# Side-chain swaps in a nanobody against RecX

The starting design is a nanobody facing the bacterial regulatory protein RecX.

Target sequence: MSLDTGHDFEIAPGSVPAGLPAVGEVVPEPVLRALALAAERKQVARAVFAQLDRRLQPVARLRDRLQEQGYGDEAIADVLGQLAAKGIHSDRRYAEAFCRDRLLGRAVGRRYLVQKLREKRVDPGLAGEVAAEILDDDTEAELALAAAAARWARLRGANDQRALAKVVRFLIGRGFGPGVAQTAARRTRPAAAADS

Starting nanobody: QVQLQESGGGLVQPGGSLRLSCAASGFIENIFLMRWYRQAPGEEREFVAFIFVNLGLTNYADSVKGRFTISRDNGKNTLYLQMNSLKPEDTAVYFCVAKDVTPSKSWGQGTQVTVSS

Computed backbone of the complex, before any changes:
Amino acid sequence: MSLDTGHDFEIAPGSVPAGLPAVGEVVPEPVLRALALAAERKQVARAVFAQLDRRLQPVARLRDRLQEQGYGDEAIADVLGQLAAKGIHSDRRYAEAFCRDRLLGRAVGRRYLVQKLREKRVDPGLAGEVAAEILDDDTEAELALAAAAARWARLRGANDQRALAKVVRFLIGRGFGPGVAQTAARRTRPAAAADS
Amino acid sequence: QVQLQESGGGLVQPGGSLRLSCAASGFIENIFLMRWYRQAPGEEREFVAFIFVNLGLTNYADSVKGRFTISRDNGKNTLYLQMNSLKPEDTAVYFCVAKDVTPSKSWGQGTQVTVSS
């Protein structure tokens, strides 16, 4: 959808700037431009809320979709900036929601969270900050320990070096660092079966 | 902000059982990790058990494995610690702690457990 900024403008009630011309007066070009931009901002805001109502999205994805719909860069930047300033939507809020969703669904480490946020074009510094706030060192270690213990149980008593390597590889694949993965796998390794 | 209230403590003989509860209120939908700690007089606070709430993944301190069981209700707003085969060494104030997806942690006020003849 594209907006016609050089022709007839549709004026919605309550969106008209102060100082409207009297009936019959020619509307000055700067006033027409302001009215057109105000109308476009309303349309952009509706489109953003419609997209966010479906699912949370990173700012870069929202920008791409709004540009594909034909909205101008000024209106897009103004609306997205306003939402960020009001705390309604931002890449930080997206990153926090993303990490919450992943951690409620399965055991993953900080490397996984950061990698996935970077794939969504979230700033790497911000991605690292959010991931570390949610999975501090102790919490990540505890999650790795619990995930390792559950994985060992699925190996049905195997406890040799091959099994240990499988548990370590599993944890690394979940985004735990190699040191965290090795520590967790070793600390949760079952004792050798005793003759009884 | 999440608020926690422990209950279920009391006096029990060695070998007895108690069930501690930790009721969570406030913004509980974001809680993903809950823990029990304990602290005896003059001692440092000691880890007892944790659960990653939606994952169901648990772990226990060696001193309580096989005797204590951490669990939660289907509504995910109450954490339990079932304590069996209690020993005098289990005497402590027991605390629950919740972590949501923010840096902050929420602590309860604690409930006293006394195991004595």
């Amino acid at each position: 959808m594209s907006l016609d900024t050089g022709h007839d403008f549709e004026i919605a009630p309550g969106s008209v700037p102060a100082g409207l011309p009297a009936v019959g007066e020619v509307v000055p070009e700067p006033v027409l431009r302001a009215l057109a931009l105000a109308a476009e901002r309303k349309q952009v805001a509706r489109a953003v809320f419609a997209q966010l109502d479906r699912r949370l999205q990173p700012v870069a994805r929202l920008r791409d979709r709004l540009q594909e719909q034909g909205y101008g860069d000024e209106a897009i930047a103004d609306v997205l900036g306003q939402l960020a300033a009001k705390g309604i939507h931002s890449d930080r809020r997206y990153a926090e929601a993303f990490c919450r969703d992943r951690l409620l669904g399965r055991a993953v480490g900080r490397r996984y969270l950061v990698q996935k946020l970077r794939e969504k074009r979230v700033d790497p510094g911000l991605a690292g900050e959010v991931a570390a706030e949610i999975l501090d060192d102790d919490t990540e270690a505890e999650l790795a320990l619990a995930a390792a213990a559950a994985r060992w149980a699925r190996l049905r008593g195997a406890n040799d070096q091959r099994a240990l390597a499988k548990v370590v590889r599993f944890l690394i694949g979940r985004g735990f660092g190699p040191g965290v993965a090795q520590t967790a796998a070793r600390r949760t390794r079952p004792a050798a079966a005793a003759d009884s | 902000q999440v608020q926690l209230q422990e209950s279920g403590g009391g006096l029990v003989q060695p070998g007895g059982s108690l069930r501690l509860s930790c009721a969570a209120s406030g913004f509980i939908e974001n809680i993903f990790l809950m823990r029990w700690y304990r602290q005896a007089p003059g001692e440092e606070r000691e880890f007892v058990a944790f659960i990653f709430v939606n994952l169901g993944l648990t772990n226990y301190a060696d001193s309580v494995k096989g005797r204590f069981t951490i669990s939660r209700d289907n509504g995910k707003n109450t954490l339990y610690l079932q304590m069996n085969s209690l020993k005098p060494e289990d005497t402590a104030v027991y605390f629950c702690v919740a972590k949501d997806v923010t840096p902050s942690k929420s602590w309860g006020q604690g409930t006293q457990v006394t195991v004595s003849s």

Residues are numbered sequentially along each chain. All structures and outcomes here come from computational prediction and assessment of the interface, not from measurement.

The nanobody's CDR2 loop covers much of the site. Its F50, F52 and L57 lie along the target helix bearing T139, E142, L143 and A146, while its N54 and L55 meet target residues L104 to A107, where another helix ends in a loop. In CDR1, N30 hydrogen-bonds to target R100, F32 rests on I134 and T139, and R35 forms a salt bridge with E142. CDR3 reaches target R100, E133, I134 and T139.

Each design modifies the running best, initially this nanobody, and is compared with it.

## N to V at position 54, L to W at position 55

Binder N54 rests on target L104, and binder L55 on target G105, R106 and A107. What happens when they become valine and tryptophan?

The modelled interface deteriorates sharply, and no reliable pose emerges. Tryptophan may be too bulky here, but the two effects cannot be separated.

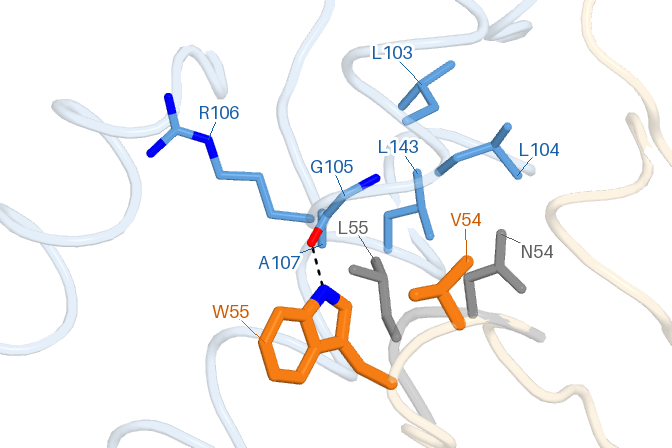
L to W at position 55 and N to V at position 54 near target L103 to A107 and L143, with old side chains gray, new ones orange and target residues blue. The close-ups each come from a single predicted structure, whose polar contacts are dashed; some don't hold up in repeat predictions, and the text doesn't count them.

## L to V at position 57

Binder L57 lies against target A146. How does the shorter valine fare?

This design is expected to be a much weaker binder, and its placement is uncertain. Alanine barely projects from the helix, so reaching it may take leucine's length.

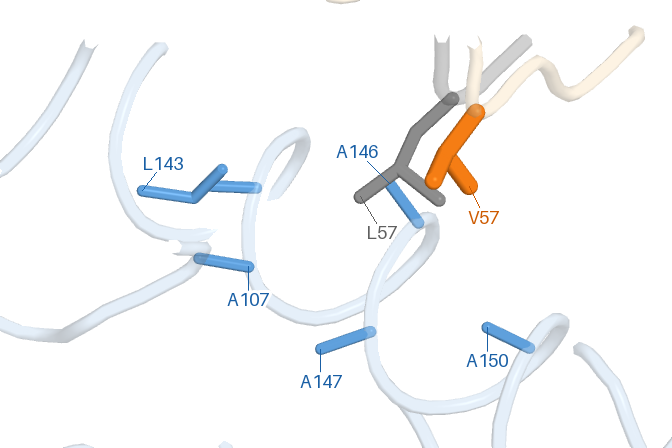
L to V at position 57, with target A107, L143, A146, A147 and A150.

## K to V at position 99

Binder K99 leans on target T139. What does valine do in its place?

The modelled interface deteriorates greatly, leaving no dependable pose. Lysine's reach and charge probably both matter beside the target's acidic E133 and D136.

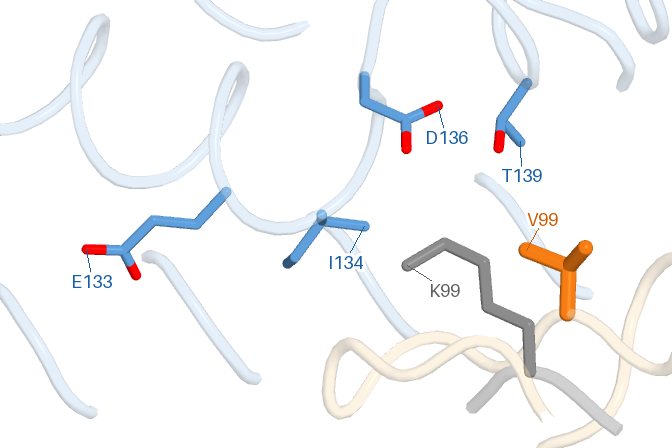
K to V at position 99, with target E133, I134, D136 and T139.

## N to V at position 54, T to L at position 58

Binder N54 contacts target L104, while binder T58 only grazes A146. What follows when both turn hydrophobic?

A weaker binder is expected, and the model cannot place it with confidence. Either swap could be responsible.

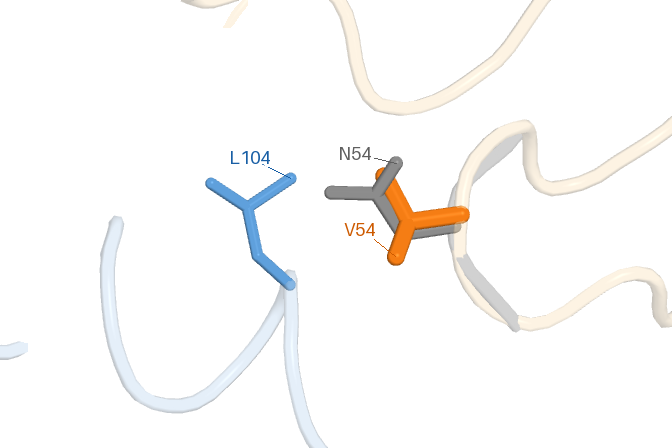
N to V at position 54, beside target L104.

## N to V at position 54, K to V at position 99

What about valines replacing both binder N54, on target L104, and binder K99, on target T139?

The modelled interface deteriorates severely, with no settled pose. The swap at 99 does this alone, so little is learned about position 54.

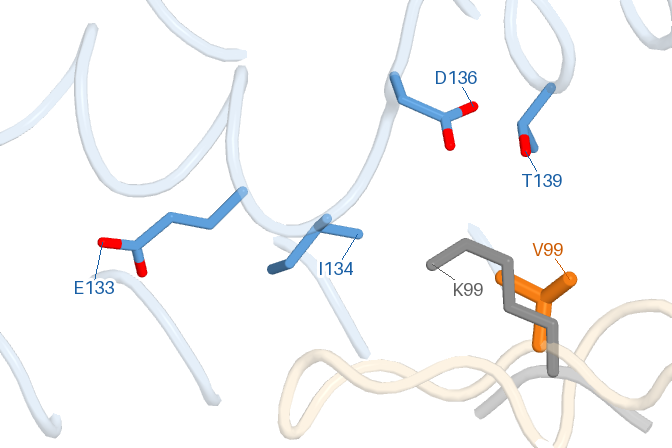
K to V at position 99, amid target E133, I134, D136 and T139.

## E to V at position 29, L to M at position 55

Binder E29 brushes target L104, and binder L55 covers G105 to A107. How do valine and methionine compare?

The design is expected to bind more weakly. V29 remains peripheral, while M55 keeps target R106 and A107 but trades G105 for L143. Binder K105 gains a salt bridge with target D136. Flexible methionine may fit less snugly, though neither swap is isolated.

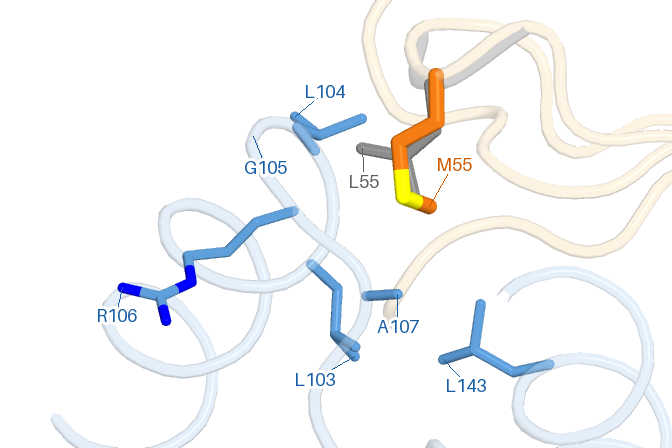
L to M at position 55, with target L103 to A107 and L143.

## F to L at position 32, T to S at position 58

Binder F32 sits on target I134 and T139, and binder T58 skims A146. What comes of making both smaller?

The modelled interface improves, and this becomes the running best. L32 now rests on target L103, while S58 still only skims A146. The leucine pairing may be a better hydrophobic fit, but the credit belongs to the swaps together.

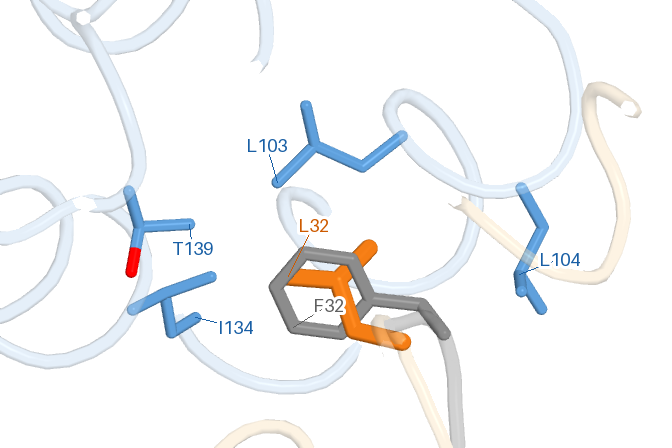
F to L at position 32, with target L103, L104, I134 and T139.

## N to A at position 54

Binder N54 lies on target L104. What if it shrinks to alanine?

The modelled interface holds level, and the running best stays. A54 still meets L104, suggesting that asparagine's amide adds little.

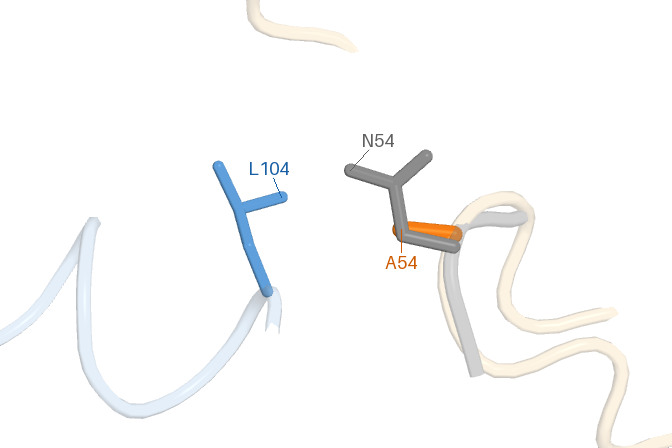
N to A at position 54, beside target L104.

## K to Q at position 105

Binder K105 has no consistent target contact in the running best. What does removing its charge do?

Predicted binding is about the same, so lysine stays. Q105 finds no steady partner either, which probably explains the result.

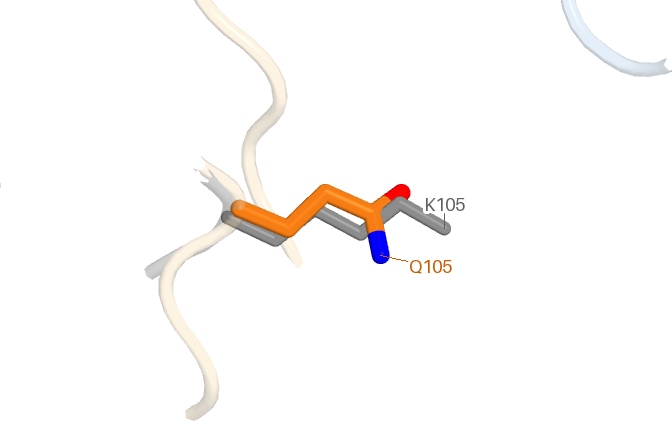
K to Q at position 105, with no target residue near enough to draw.

## F to R at position 52

Binder F52 lies across target T139, E142 and L143. How does arginine do there?

A far weaker binder is expected, with no trustworthy pose. Although E142 is acidic, this surface probably needs a nonpolar cover, and nearby target R106 may repel the new charge.

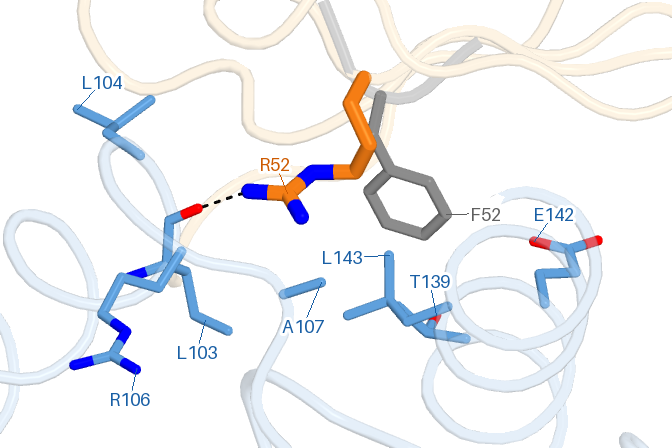
F to R at position 52, with target L103, L104, R106, A107, T139, E142 and L143.

## L to V at position 33

Binder L33 lightly touches target T139 and E142. What changes with valine?

The modelled interface improves, giving a new running best. V33 touches the same residues just as lightly, but binder R35 gains a hydrogen bond to T139. The smaller side chain may leave the arginine room to settle.

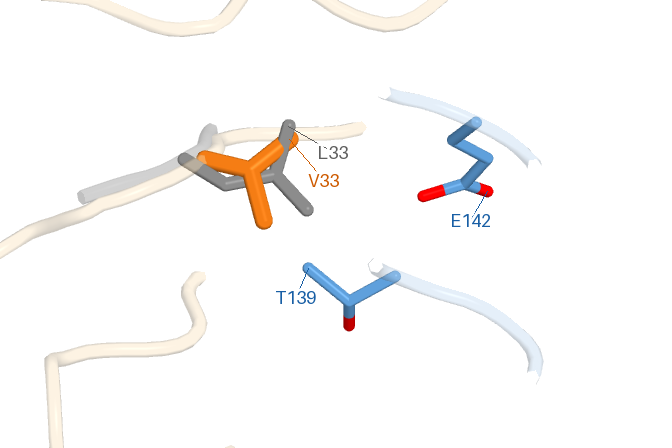
L to V at position 33, near target T139 and E142.

## L to Y at position 55

Binder L55 nestles against target G105, R106 and A107. What does tyrosine bring?

This design is expected to be a weaker binder. Y55 hydrogen-bonds to the backbone of target L103 and R106 and contacts L103, R106, A107 and L143, yet loses G105. Methionine loses that contact too, hinting that leucine's fit at the helix end matters more than added bonds.

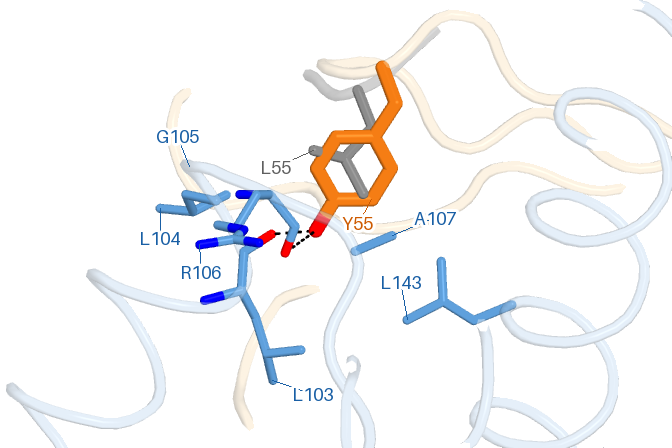
L to Y at position 55, with target L103 to A107 and L143.

## V to F at position 101

In the running best, binder V101 rests on target R100. What happens with an aromatic ring here?

A stronger binder is expected, and the swap joins the running best. F101 spans target R100, L103, L104 and I134, while binder L32 eases off L103. The ring appears to fill a largely hydrophobic patch between helices that valine leaves open.

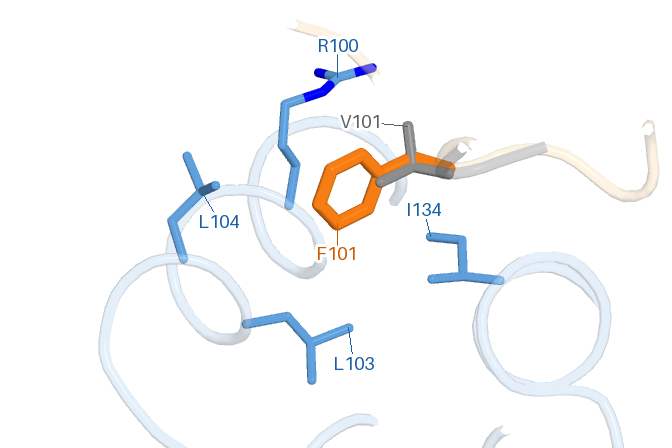
V to F at position 101, with target R100, L103, L104 and I134.

## V to T at position 33, P to R at position 103

Binder V33 grazes target T139 and E142, and binder P103 sits on E133. How do threonine and arginine fare?

The modelled interface deteriorates. R103 forms a salt bridge with E133 and T33 grazes only T139, while binder L32, F47 and F50 gain contacts. However, binder R35 loses its salt bridge with E142, and F52 leaves T139. These losses may outweigh the gains, and either swap could cause them.

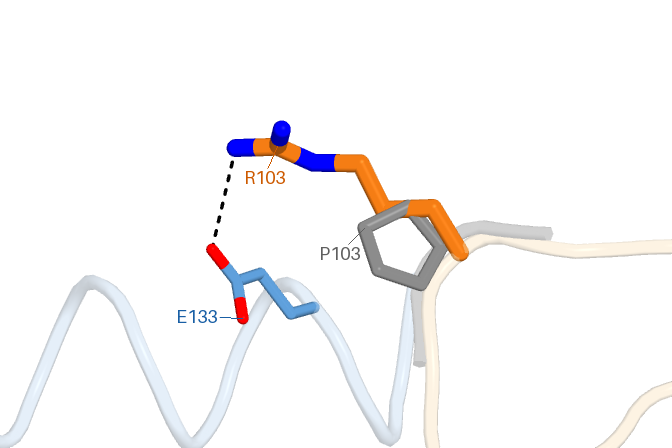
P to R at position 103, beside target E133.

## F to G at position 101

Binder F101 covers target R100, L103, L104 and I134. What if its side chain is removed?

Weaker binding is predicted. G101 scarcely reaches the target, and binder K99 loses both its contact with T139 and a hydrogen bond to the I134 backbone. Binder N30 and L32 close in on target R100 and L103, but apparently cannot replace the ring. Glycine may also loosen CDR3.

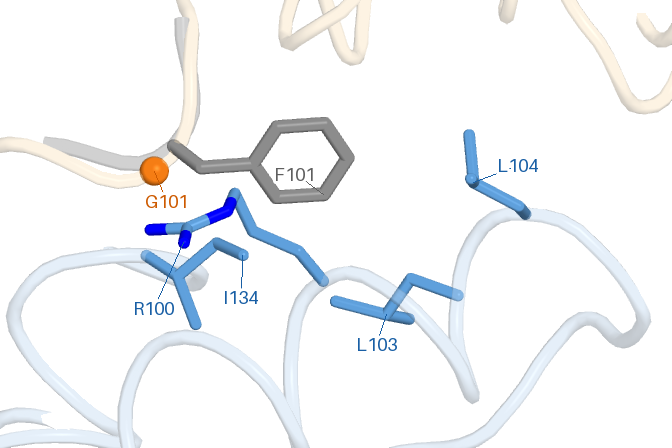
F to G at position 101, with target R100, L103, L104 and I134.

## L to F at position 32, F to W at position 50

Binder L32 now only brushes target L103, I134, L135 and T139, while binder F50 lies on E142 and A146. What comes of enlarging both?

The modelled interface deteriorates. F32 presses on L103, L135 and T139, and W50 keeps the same partners, but binder R35 and N59 lose their packing against target E142 and L145. Crowding is plausible, though neither swap can be singled out.

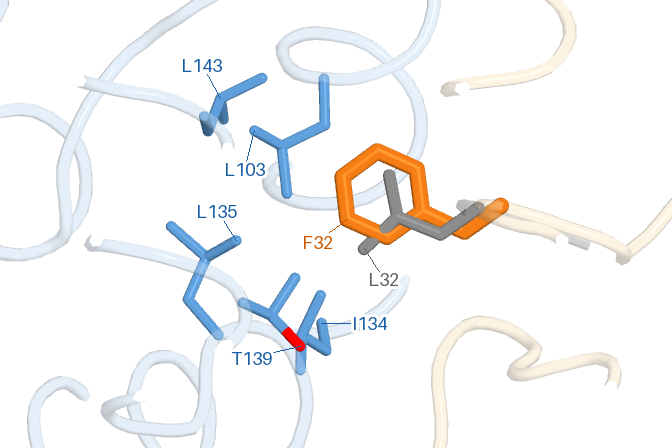
L to F at position 32, with target L103, I134, L135, T139 and L143.

## The best design and what RecX asks of a binder

The best design carries F to L at position 32, L to V at position 33, T to S at position 58 and F to V's reverse, V to F, at position 101. Its interface is confidently modelled, and it is expected to be a much stronger binder than the start.

Final nanobody: QVQLQESGGGLVQPGGSLRLSCAASGFIENILVMRWYRQAPGEEREFVAFIFVNLGLSNYADSVKGRFTISRDNGKNTLYLQMNSLKPEDTAVYFCVAKDFTPSKSWGQGTQVTVSS

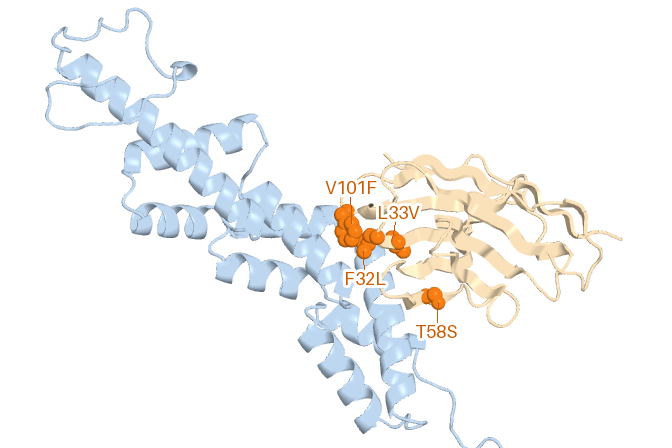
The whole final complex, target pale blue and binder pale orange, with side chains that differ from the start as orange spheres.

The predictions favor nonpolar side chains matched to the available space: phenylalanine at binder position 101 over target L103, L104 and I134, phenylalanines at 50 and 52 along the E142 helix, leucine at 55 against the helix end, and leucine at 57. They prefer valine to leucine at 33, and favor leucine at 32 and serine at 58 as a pair.

Polar contacts in the best model complete the interface. Binder R35 pairs with target E142 and T139, K99 hydrogen-bonds to the backbone of E133 and I134, and N30 bonds to R100. Binder K105 also reaches target D136, although glutamine there makes little difference in an earlier design. Position 54 tolerates alanine.

The predictions argue against arginine at 52, tyrosine at 55, valine at 57 or 99, and glycine at 101. They also discourage gaining a hydrogen bond or salt bridge at the cost of contacts already in place.